Q: The starting design is a nanobody against an IS200/IS605 family transposase from Bacteroidota.

Target: MANTYTQLYFHVVFTVKYRQNLIRKDWEDELYKYITGIVSSQNQKMMIINGIPNHIHMLIGTKPNCNLSDLVRDIKANSSKWINSKKLVNTRFEWQSGFGAFTVGHSQVKRVVNYIKNQEKHHQRKSFKEEYIEFLKTNAVDYDEKYVFDRRQGN

Starting design: EVQLVESGGGVVQPGGSLRLSCAASGFTVSKYLMYWYRQAAGIERELIAAITSDGHIVYVDSVKGRFTISRDNSENTMYLQMNSLRAEDTGLYYCARMPEFVFVSDDDRHGLGSWGQGTLVTVSS

Structure prediction before any mutation:
């Protein structure tokens, strides 16, 4: 029996530069709608997006030939421009360089959707840095610590 | 040490068939997201097919219905059965492994794992 589907699934995570708490509740939903529009314009499927003031989680269904790095670069460039042009923060808004991506099997999609939906509750217990490093270690992921977080930030 | 060795390429006429092999060592094929890529002359490598650890399979539209990805856990080998071959399928075919998590720099357009030499497929009359 062939388990053939039209897309792959990636859990994508990236953070505000220096992990600043700049994304406010009064405009986060508009930001998420804007990012969803970018993903759709690239012919990929936004399954869910959510976050807290210093980072965003997305589950994206991608066509097999999607260049994920190009997609994420477009999301970051256009969303930061949008935030700055709307003057939604008092300083220049920047995303941190780089992003994490997790492959998600079809059978795990529901669990990842629920994880992303409950991001505020999850983060009440751990900082983003703690959660991300723990996730990498628990899954035995080979990583270079200097590329996980911006080194100039000192945390 | 992770190694991937592609084989099974050759010269075939349009409408013909080939089966490519990707023999893996240093890891268990069934535990990873595994890919087939191809590269035609003057074009970047393109993903053509993938199989996840839980057996979910995807294809790009240009090969869907003609190519079949599979794996044999006893031989730790992934396969690509290619049928109804066309001239535009000519190229160097690679397999690749993706770790379950990757960190990707914005400046690094392709942070994929190891690549082999590839196996050449030529479709010509």
């Amino acid at each position: 029996m062939a388990n053939t589907y039209t897309q792959l699934y990636f859990h994508v995570v990236f953070t505000v530069k220096y992990r600043q708490n700049l994304i406010r509740k009064d405009w986060e939903d508009e930001l998420y709608k804007y990012i969803t529009g970018i993903v759709s314009s690239q012919n990929q499927k936004m399954m869910i997006i959510n976050g807290i003031p210093n980072h965003i989680h997305m589950l994206i269904g991608t066509k097999p030939n999607c260049n994920l790095s190009d997609l994420v670069r477009d999301i970051k460039a256009n969303s930061s421009k949008w935030i700055n042009s709307k003057k939604l923060v008092n300083t220049r808004f920047e995303w941190q360089s780089g992003f994490g991506a997790f492959t998600v099997g079809h059978s795990q999609v529901k669990r990842v959707v629920n994880y992303i939906k409950n991001q505020e509750k999850h983060h009440q217990r751990k900082s983003f840095k703690e959660e991300y490093i723990e996730f990498l270690k628990t899954n035995a992921v080979d990583y270079d610590e200097k590329y996980v977080f911006d080194r100039r930030q000192g945390n | 040490e992770v190694q991937l060795v592609e084989s099974g390429g050759g010269v075939v006429q349009p409408g013909g068939s080939l089966r490519l092999s990707c023999a893996a060592s240093g890891f268990t094929v069934s535990k990873y997201l595994m890919y087939w890529y191809r590269q035609a002359a003057g074009i970047e490598r393109e993903l053509i097919a993938a199989i996840t650890s839980d057996g979910h399979i995807v294809y790009v539209d240009s090969v869907k219905g003609r190519f079949t990805i599979s794996r044999d856990n006893s031989e730790n080998t992934m396969y690509l059965q290619m049928n109804s071959l066309r001239a535009e399928d000519t190229g160097l075919y690679y397999c690749a492994r993706m770790p379950e998590f990757v960190f990707v720099s914005d400046d690094d357009r392709h942070g994929l794992g190891s690549w082999g030499q590839g196996t050449l497929v030529t479709v010509s009359s």

How does it sit?

A: It has no reliably predicted position on the target. All structures and changes in binding here come from computation, not measurement. Residues are numbered sequentially along each chain, not by an antibody scheme.

Q: I only have budget for mutations that improve binding. Does A50I with V102F qualify?

A: It doesn't; predicted binding goes down. Both enlarge hydrophobic side chains, in CDR2 and CDR3 respectively, but neither design settles clearly enough for contacts to explain the loss.

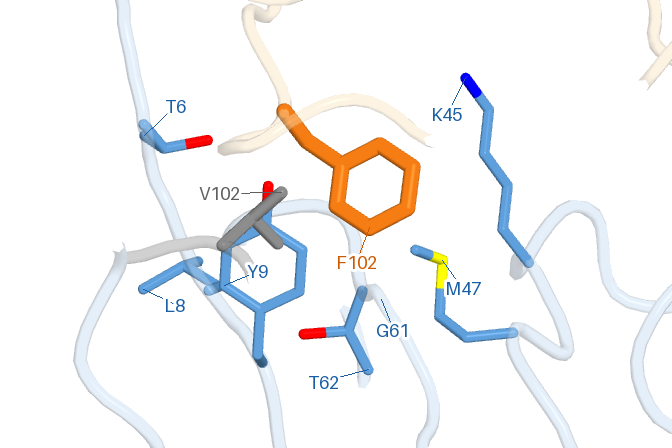
V102F near target Leu8, Tyr9 and Met47, with the old binder laid onto the new pose, the old side chain gray, the new orange and target residues blue. Dashes in these pictures mark polar contacts in a single prediction; the text goes by what most predictions agree on, which may be fewer bonds.

Q: Does Y59R with V104L leave binding intact?

A: No, it impairs predicted binding. CDR2 trades an aromatic ring for a positive charge and CDR3 gains a little bulk. The pose stays uncertain, as does the cause.

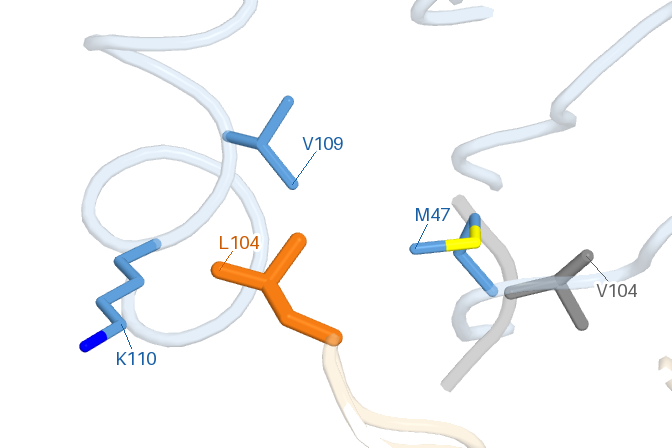
V104L near target Met47, Val109 and Lys110, with the old binder overlaid on the new pose.

Q: Would F101M, D106Q and D108Y together set this binder back?

A: Yes, modelled binding worsens. CDR3 sheds two negative charges and swaps a ring for flexible methionine, still without a dependable pose to interpret.

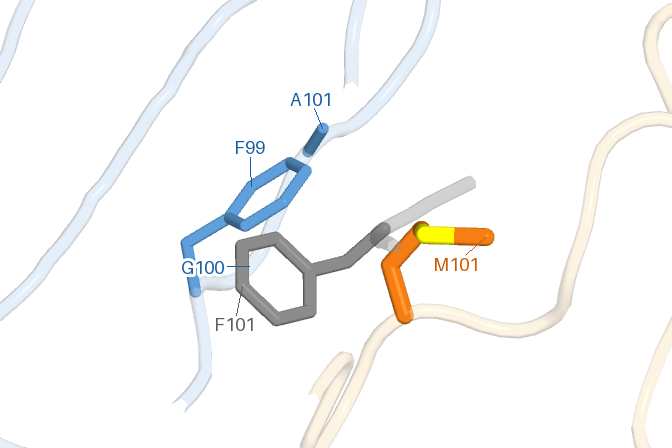
F101M near target Phe99, Gly100 and Ala101, with the old binder overlaid on the new pose.

Q: Should D54Q with V58F be considered a downgrade?

A: Yes, a predicted downgrade. CDR2 loses an acid and gains a ring, but its placement remains unresolved. The starting design is still the current lead.

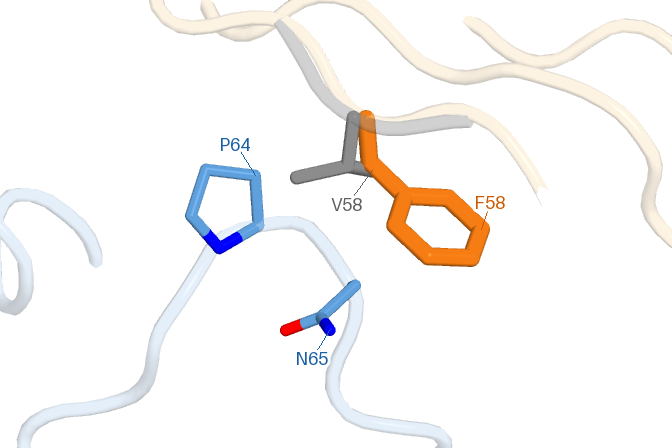
V58F near target Pro64 and Asn65, with the old binder overlaid on the new pose.

Q: Would you expect I57R, F103W and D106E to loosen the hold?

A: No, the predicted hold tightens greatly, and this becomes the current lead. A defined pose emerges. In CDR3, Trp103 lays its broad ring against target Gly98, Phe99, Gly100, Tyr132 and Val148; glycines leave backbone exposed for a ring to cover.

Binder Glu106 forms a salt bridge with Lys76 on a target helix, rests against Val72, Arg73 and Phe99, and hydrogen-bonds to the backbone of Gly98. Arg57 in CDR2 only grazes the target. The CDR3 mutations therefore look the likelier contributors, though none is isolated.

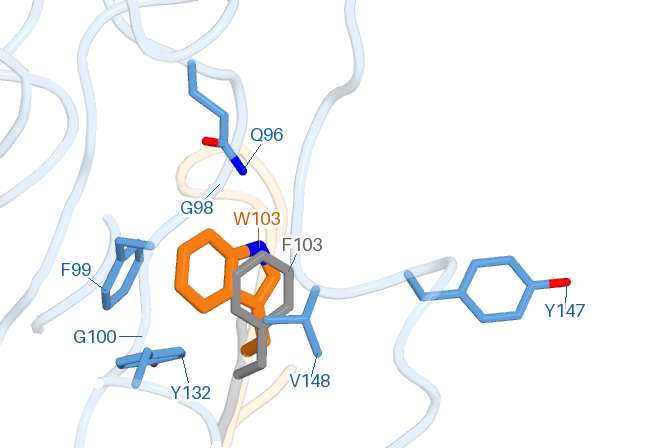
F103W among target Gly98, Phe99, Gly100, Tyr132 and Val148.

Q: Does S105D with E106D qualify as an improvement?

A: It doesn't; computed binding drops. Binder Asp106 keeps the charge but is one carbon shorter, and it loses the target helix, salt bridge included, meeting Ser97 instead. Binder position 105 makes little contact either way. Reach may be the problem, though the whole pose also shifts.

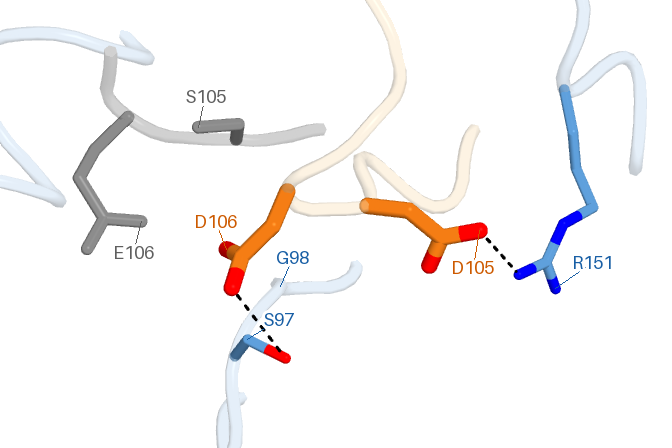
E106D and S105D near target Ser97, Gly98 and Arg151, with the old binder overlaid on the new pose.

Q: Does binding survive V104T with S105H intact?

A: No, it is predicted to suffer badly, and the pose becomes uncertain. In the current lead, Val104 pairs its backbone with target Phe99 and packs against it. Polar threonine may suit that hydrophobic neighbor poorly, or the bulkier histidine may disturb CDR3.

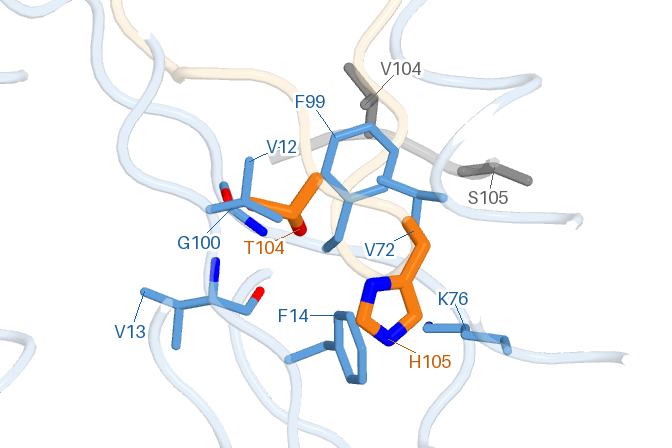
S105H and V104T near target Val72, Lys76 and Phe99, with the variant overlaid on the earlier pose.

Q: Would H56G with R57I be a step backward?

A: No, a predicted step forward, giving a new current lead. In CDR2, Arg57 only brushes target Thr4 and Tyr5, whereas the restored Ile57 lies against Ala2 and forms backbone hydrogen bonds with Asn3 and Tyr5. Binder Gly56 gives up histidine's packing against target His106, but its flexibility may help the backbones align.

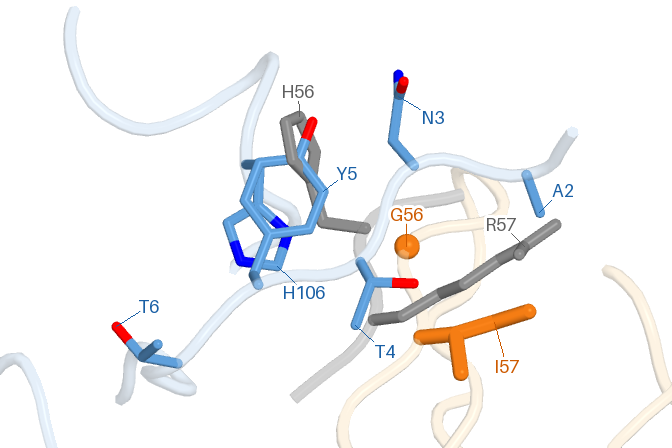
R57I and H56G beside target Ala2, Asn3, Tyr5 and His106.

Q: Is Y59V with V102M a downgrade from the current lead?

A: Yes, a large one in the prediction. Val59 in CDR2 loses tyrosine's light contact with target Thr4 and Pro64, while binder Met102 keeps valine's backbone pairing with target Ala101. Binder Arg109 also loses its hydrogen bond to target Asn67. These modest changes don't fully explain the drop.

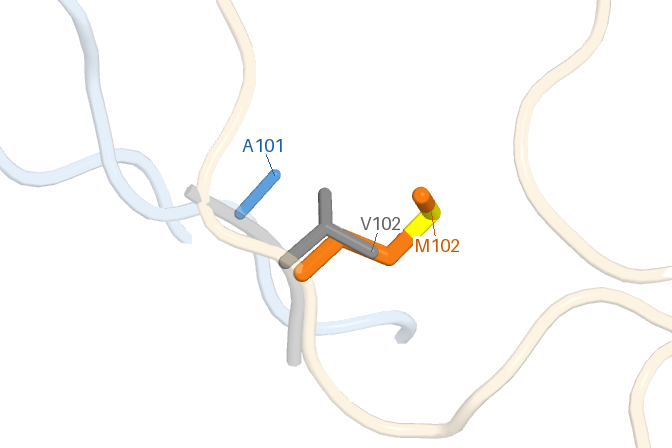
V102M beside target Ala101.

Q: Would Y32N with M98R loosen the hold?

A: Yes, the modelled hold loosens. In CDR1, Asn32 lacks tyrosine's hydrogen bond to target Asp142. In CDR3, Met98 fits against target Phe10, Ala101 and Thr103; arginine loses the alanine contact and brings a charge to a largely nonpolar patch, which is plausibly costly.

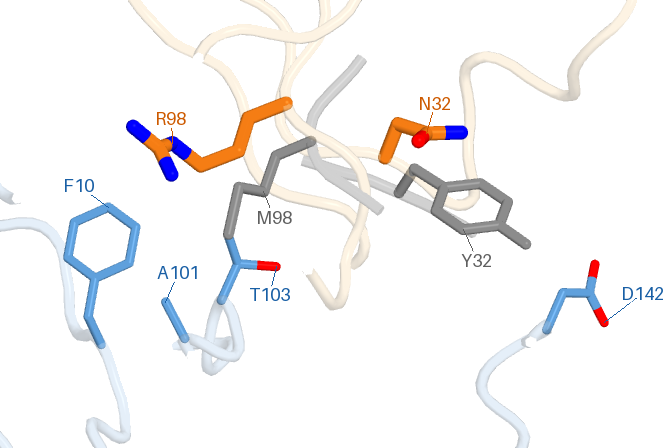
M98R and Y32N with target Phe10, Ala101, Thr103 and Asp142.

Q: Does Y32N with G113N qualify for my budget?

A: It qualifies; predicted binding rises sharply, and both mutations join the current lead. Neither asparagine touches the target steadily, and the bond to target Asp142 goes again. However, binder Leu112 now nestles against target Leu68 and Phe99, while binder Arg109 meets target Asn67 and no longer sits near positively charged Arg73. Replacing flexible Gly113 may reshape CDR3, though this step doesn't separate the two mutations.

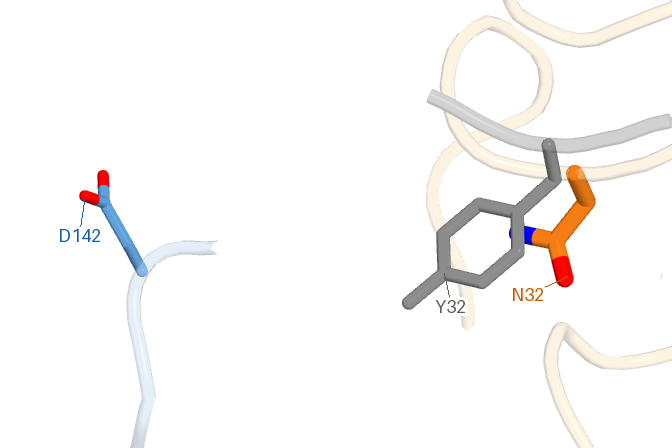
Y32N near target Asp142.

Q: Do L33N, I57V and D108N leave binding intact?

A: No, they severely impair computed binding, leaving no trustworthy pose. All three alter contact residues: Leu33 in CDR1 covers target Phe10 and Thr103, binder Ile57 holds the target's N-terminus, and binder Asp108 bonds through its backbone to target Ser69. Losing hydrophobic cover is one possible cause.

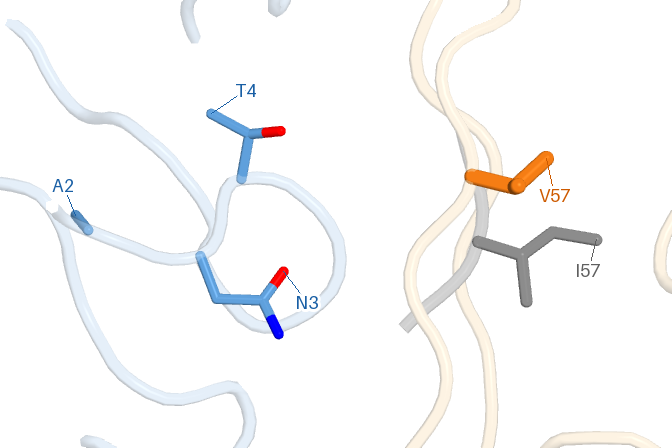
I57V beside target Ala2, Asn3 and Thr4.

Q: Would G56S with R109L be a setback?

A: Yes, predicted binding worsens greatly. Binder Ser56 gains packing and a hydrogen bond with target His106. But Leu109 in CDR3 loses arginine's salt bridge to target Asp70 and its contacts with Asn67, and neighboring CDR3 contacts slip. Those losses probably outweigh anything serine adds.

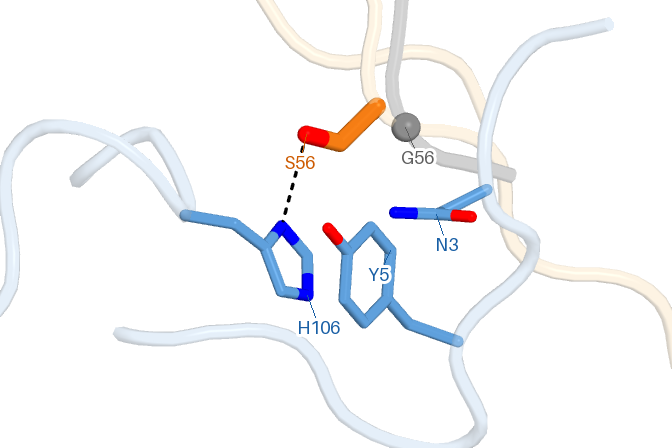
G56S beside target Asn3, Tyr5 and His106.

Q: On this current lead, should S105D with E106D count as a downgrade?

A: Yes, a predicted downgrade again. This time binder Asp106 keeps the salt bridge to target Lys76, yet loses the packing against Val72, Arg73 and Phe99. Binder Asp105 only skims target Gly98. Charge alone seems insufficient.

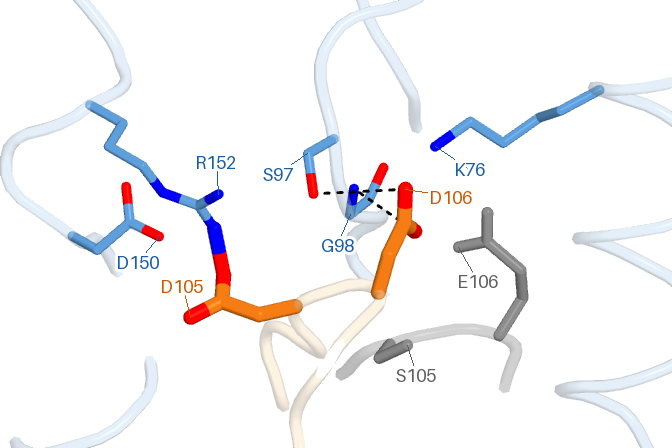
E106D and S105D near target Lys76, Ser97 and Gly98, with the old binder overlaid on the new pose.

Q: Would you expect M98F with E106D to loosen the hold?

A: Yes, it is expected to loosen. Binder Phe98 retains target Phe10 and Thr103 but, like arginine, misses Ala101, suggesting methionine's pliable, nonpolar chain fits better. Binder Asp106 again keeps the salt bridge without glutamate's packing along the helix. Either could be responsible.

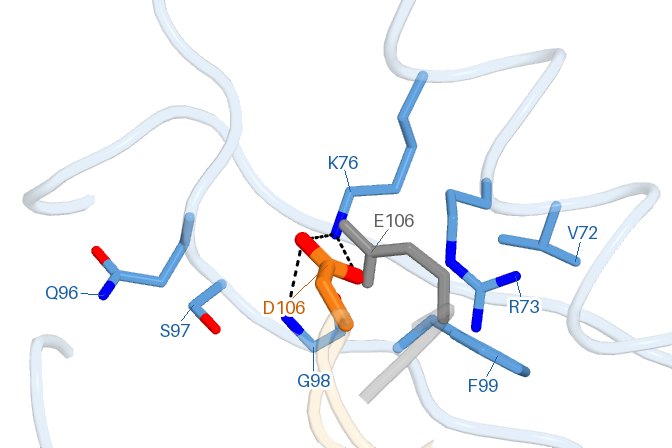
E106D among target Val72, Arg73, Lys76, Ser97 and Phe99.

Q: Do V102Y, W103F and V104W together earn a place in the budget?

A: They don't; modelled binding falls steeply, with no settled pose. In the current lead, these valines pair their backbones with target Ala101 and Phe99, flanking binder Trp103. Two large rings may crowd that pairing, while phenylalanine offers less surface than tryptophan.

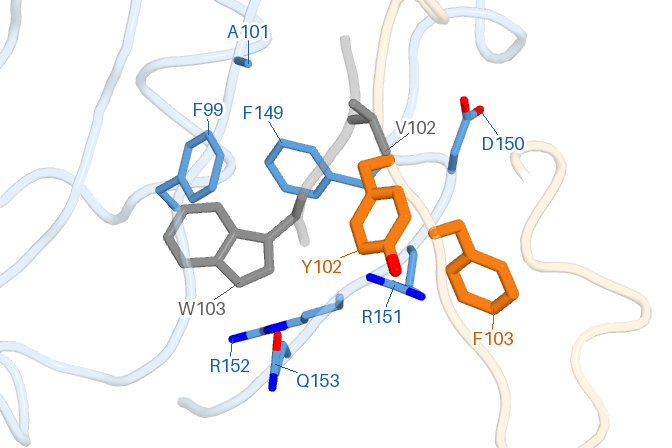
W103F and V102Y near target Phe99, Ala101 and Phe149, with the variant overlaid on the earlier pose.

Q: Does W103N with R109Q preserve binding?

A: No, predicted binding is much weaker. Binder Asn103 finds target Tyr147 but abandons the broad patch around Phe99 and Phe128 that tryptophan covers. Neutral Gln109 on the binder cannot form the salt bridge to target Asp70 and makes no lasting contact. Both losses probably matter.

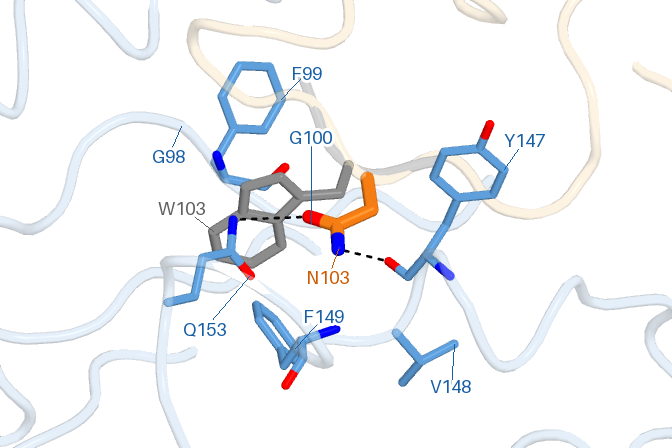
W103N among target Gly98, Phe99, Gly100 and Tyr147.

Q: Would D54Q with V104Y be a step backward?

A: Yes, computed binding worsens sharply, and the placement becomes unclear. Asp54 in CDR2 hydrogen-bonds to the backbone of target His106 and Ser107 at the start of a helix, where a short acid is well suited. Glutamine may lose that fit, and tyrosine may be too bulky beside target Phe99.

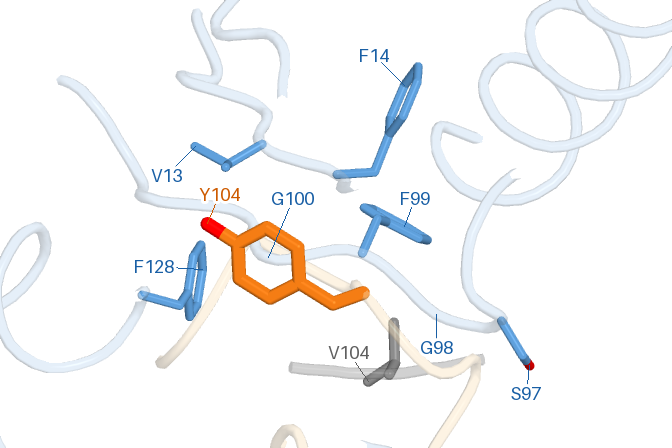
V104Y near target Val13, Phe14 and Phe99, with the variant overlaid on the earlier pose.

Q: Which design comes out best overall?

A: The one carrying Y32N, H56G, F103W, D106E and G113N. It has a confidently modelled interface and is predicted to bind far better than the start.

Final design: EVQLVESGGGVVQPGGSLRLSCAASGFTVSKNLMYWYRQAAGIERELIAAITSDGGIVYVDSVKGRFTISRDNSENTMYLQMNSLRAEDTGLYYCARMPEFVWVSEDDRHGLNSWGQGTLVTVSS

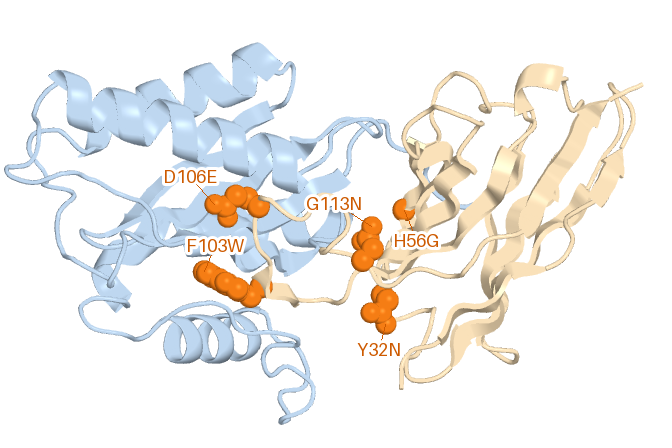
The final complex, with the target pale blue, the binder pale orange and side chains that differ from the start as orange spheres.

Q: What does this target want from a binder?

A: The predictions favor a CDR3 whose Glu100, Val102 and Val104 pair backbones with the target strand from Phe99 to Thr103, with the binder's aromatic Phe101 and Trp103 packed alongside. They favor long, charged side chains at binder Glu106 and Arg109, reaching target Lys76 and Asp70. Hydrophobic Leu33, Met98 and Leu112 on the binder cover target Phe10 and Phe99. In CDR2, Asp54 caps a target helix, and Ile57, beside a small Gly56, pairs with the target's N-terminus.

They disfavor shortening binder Glu106, removing the charge of Arg109, shrinking Trp103, putting large rings at 102 or 104, or making the hydrophobic contacts polar. Because every step combines mutations, each single-position preference remains an inference.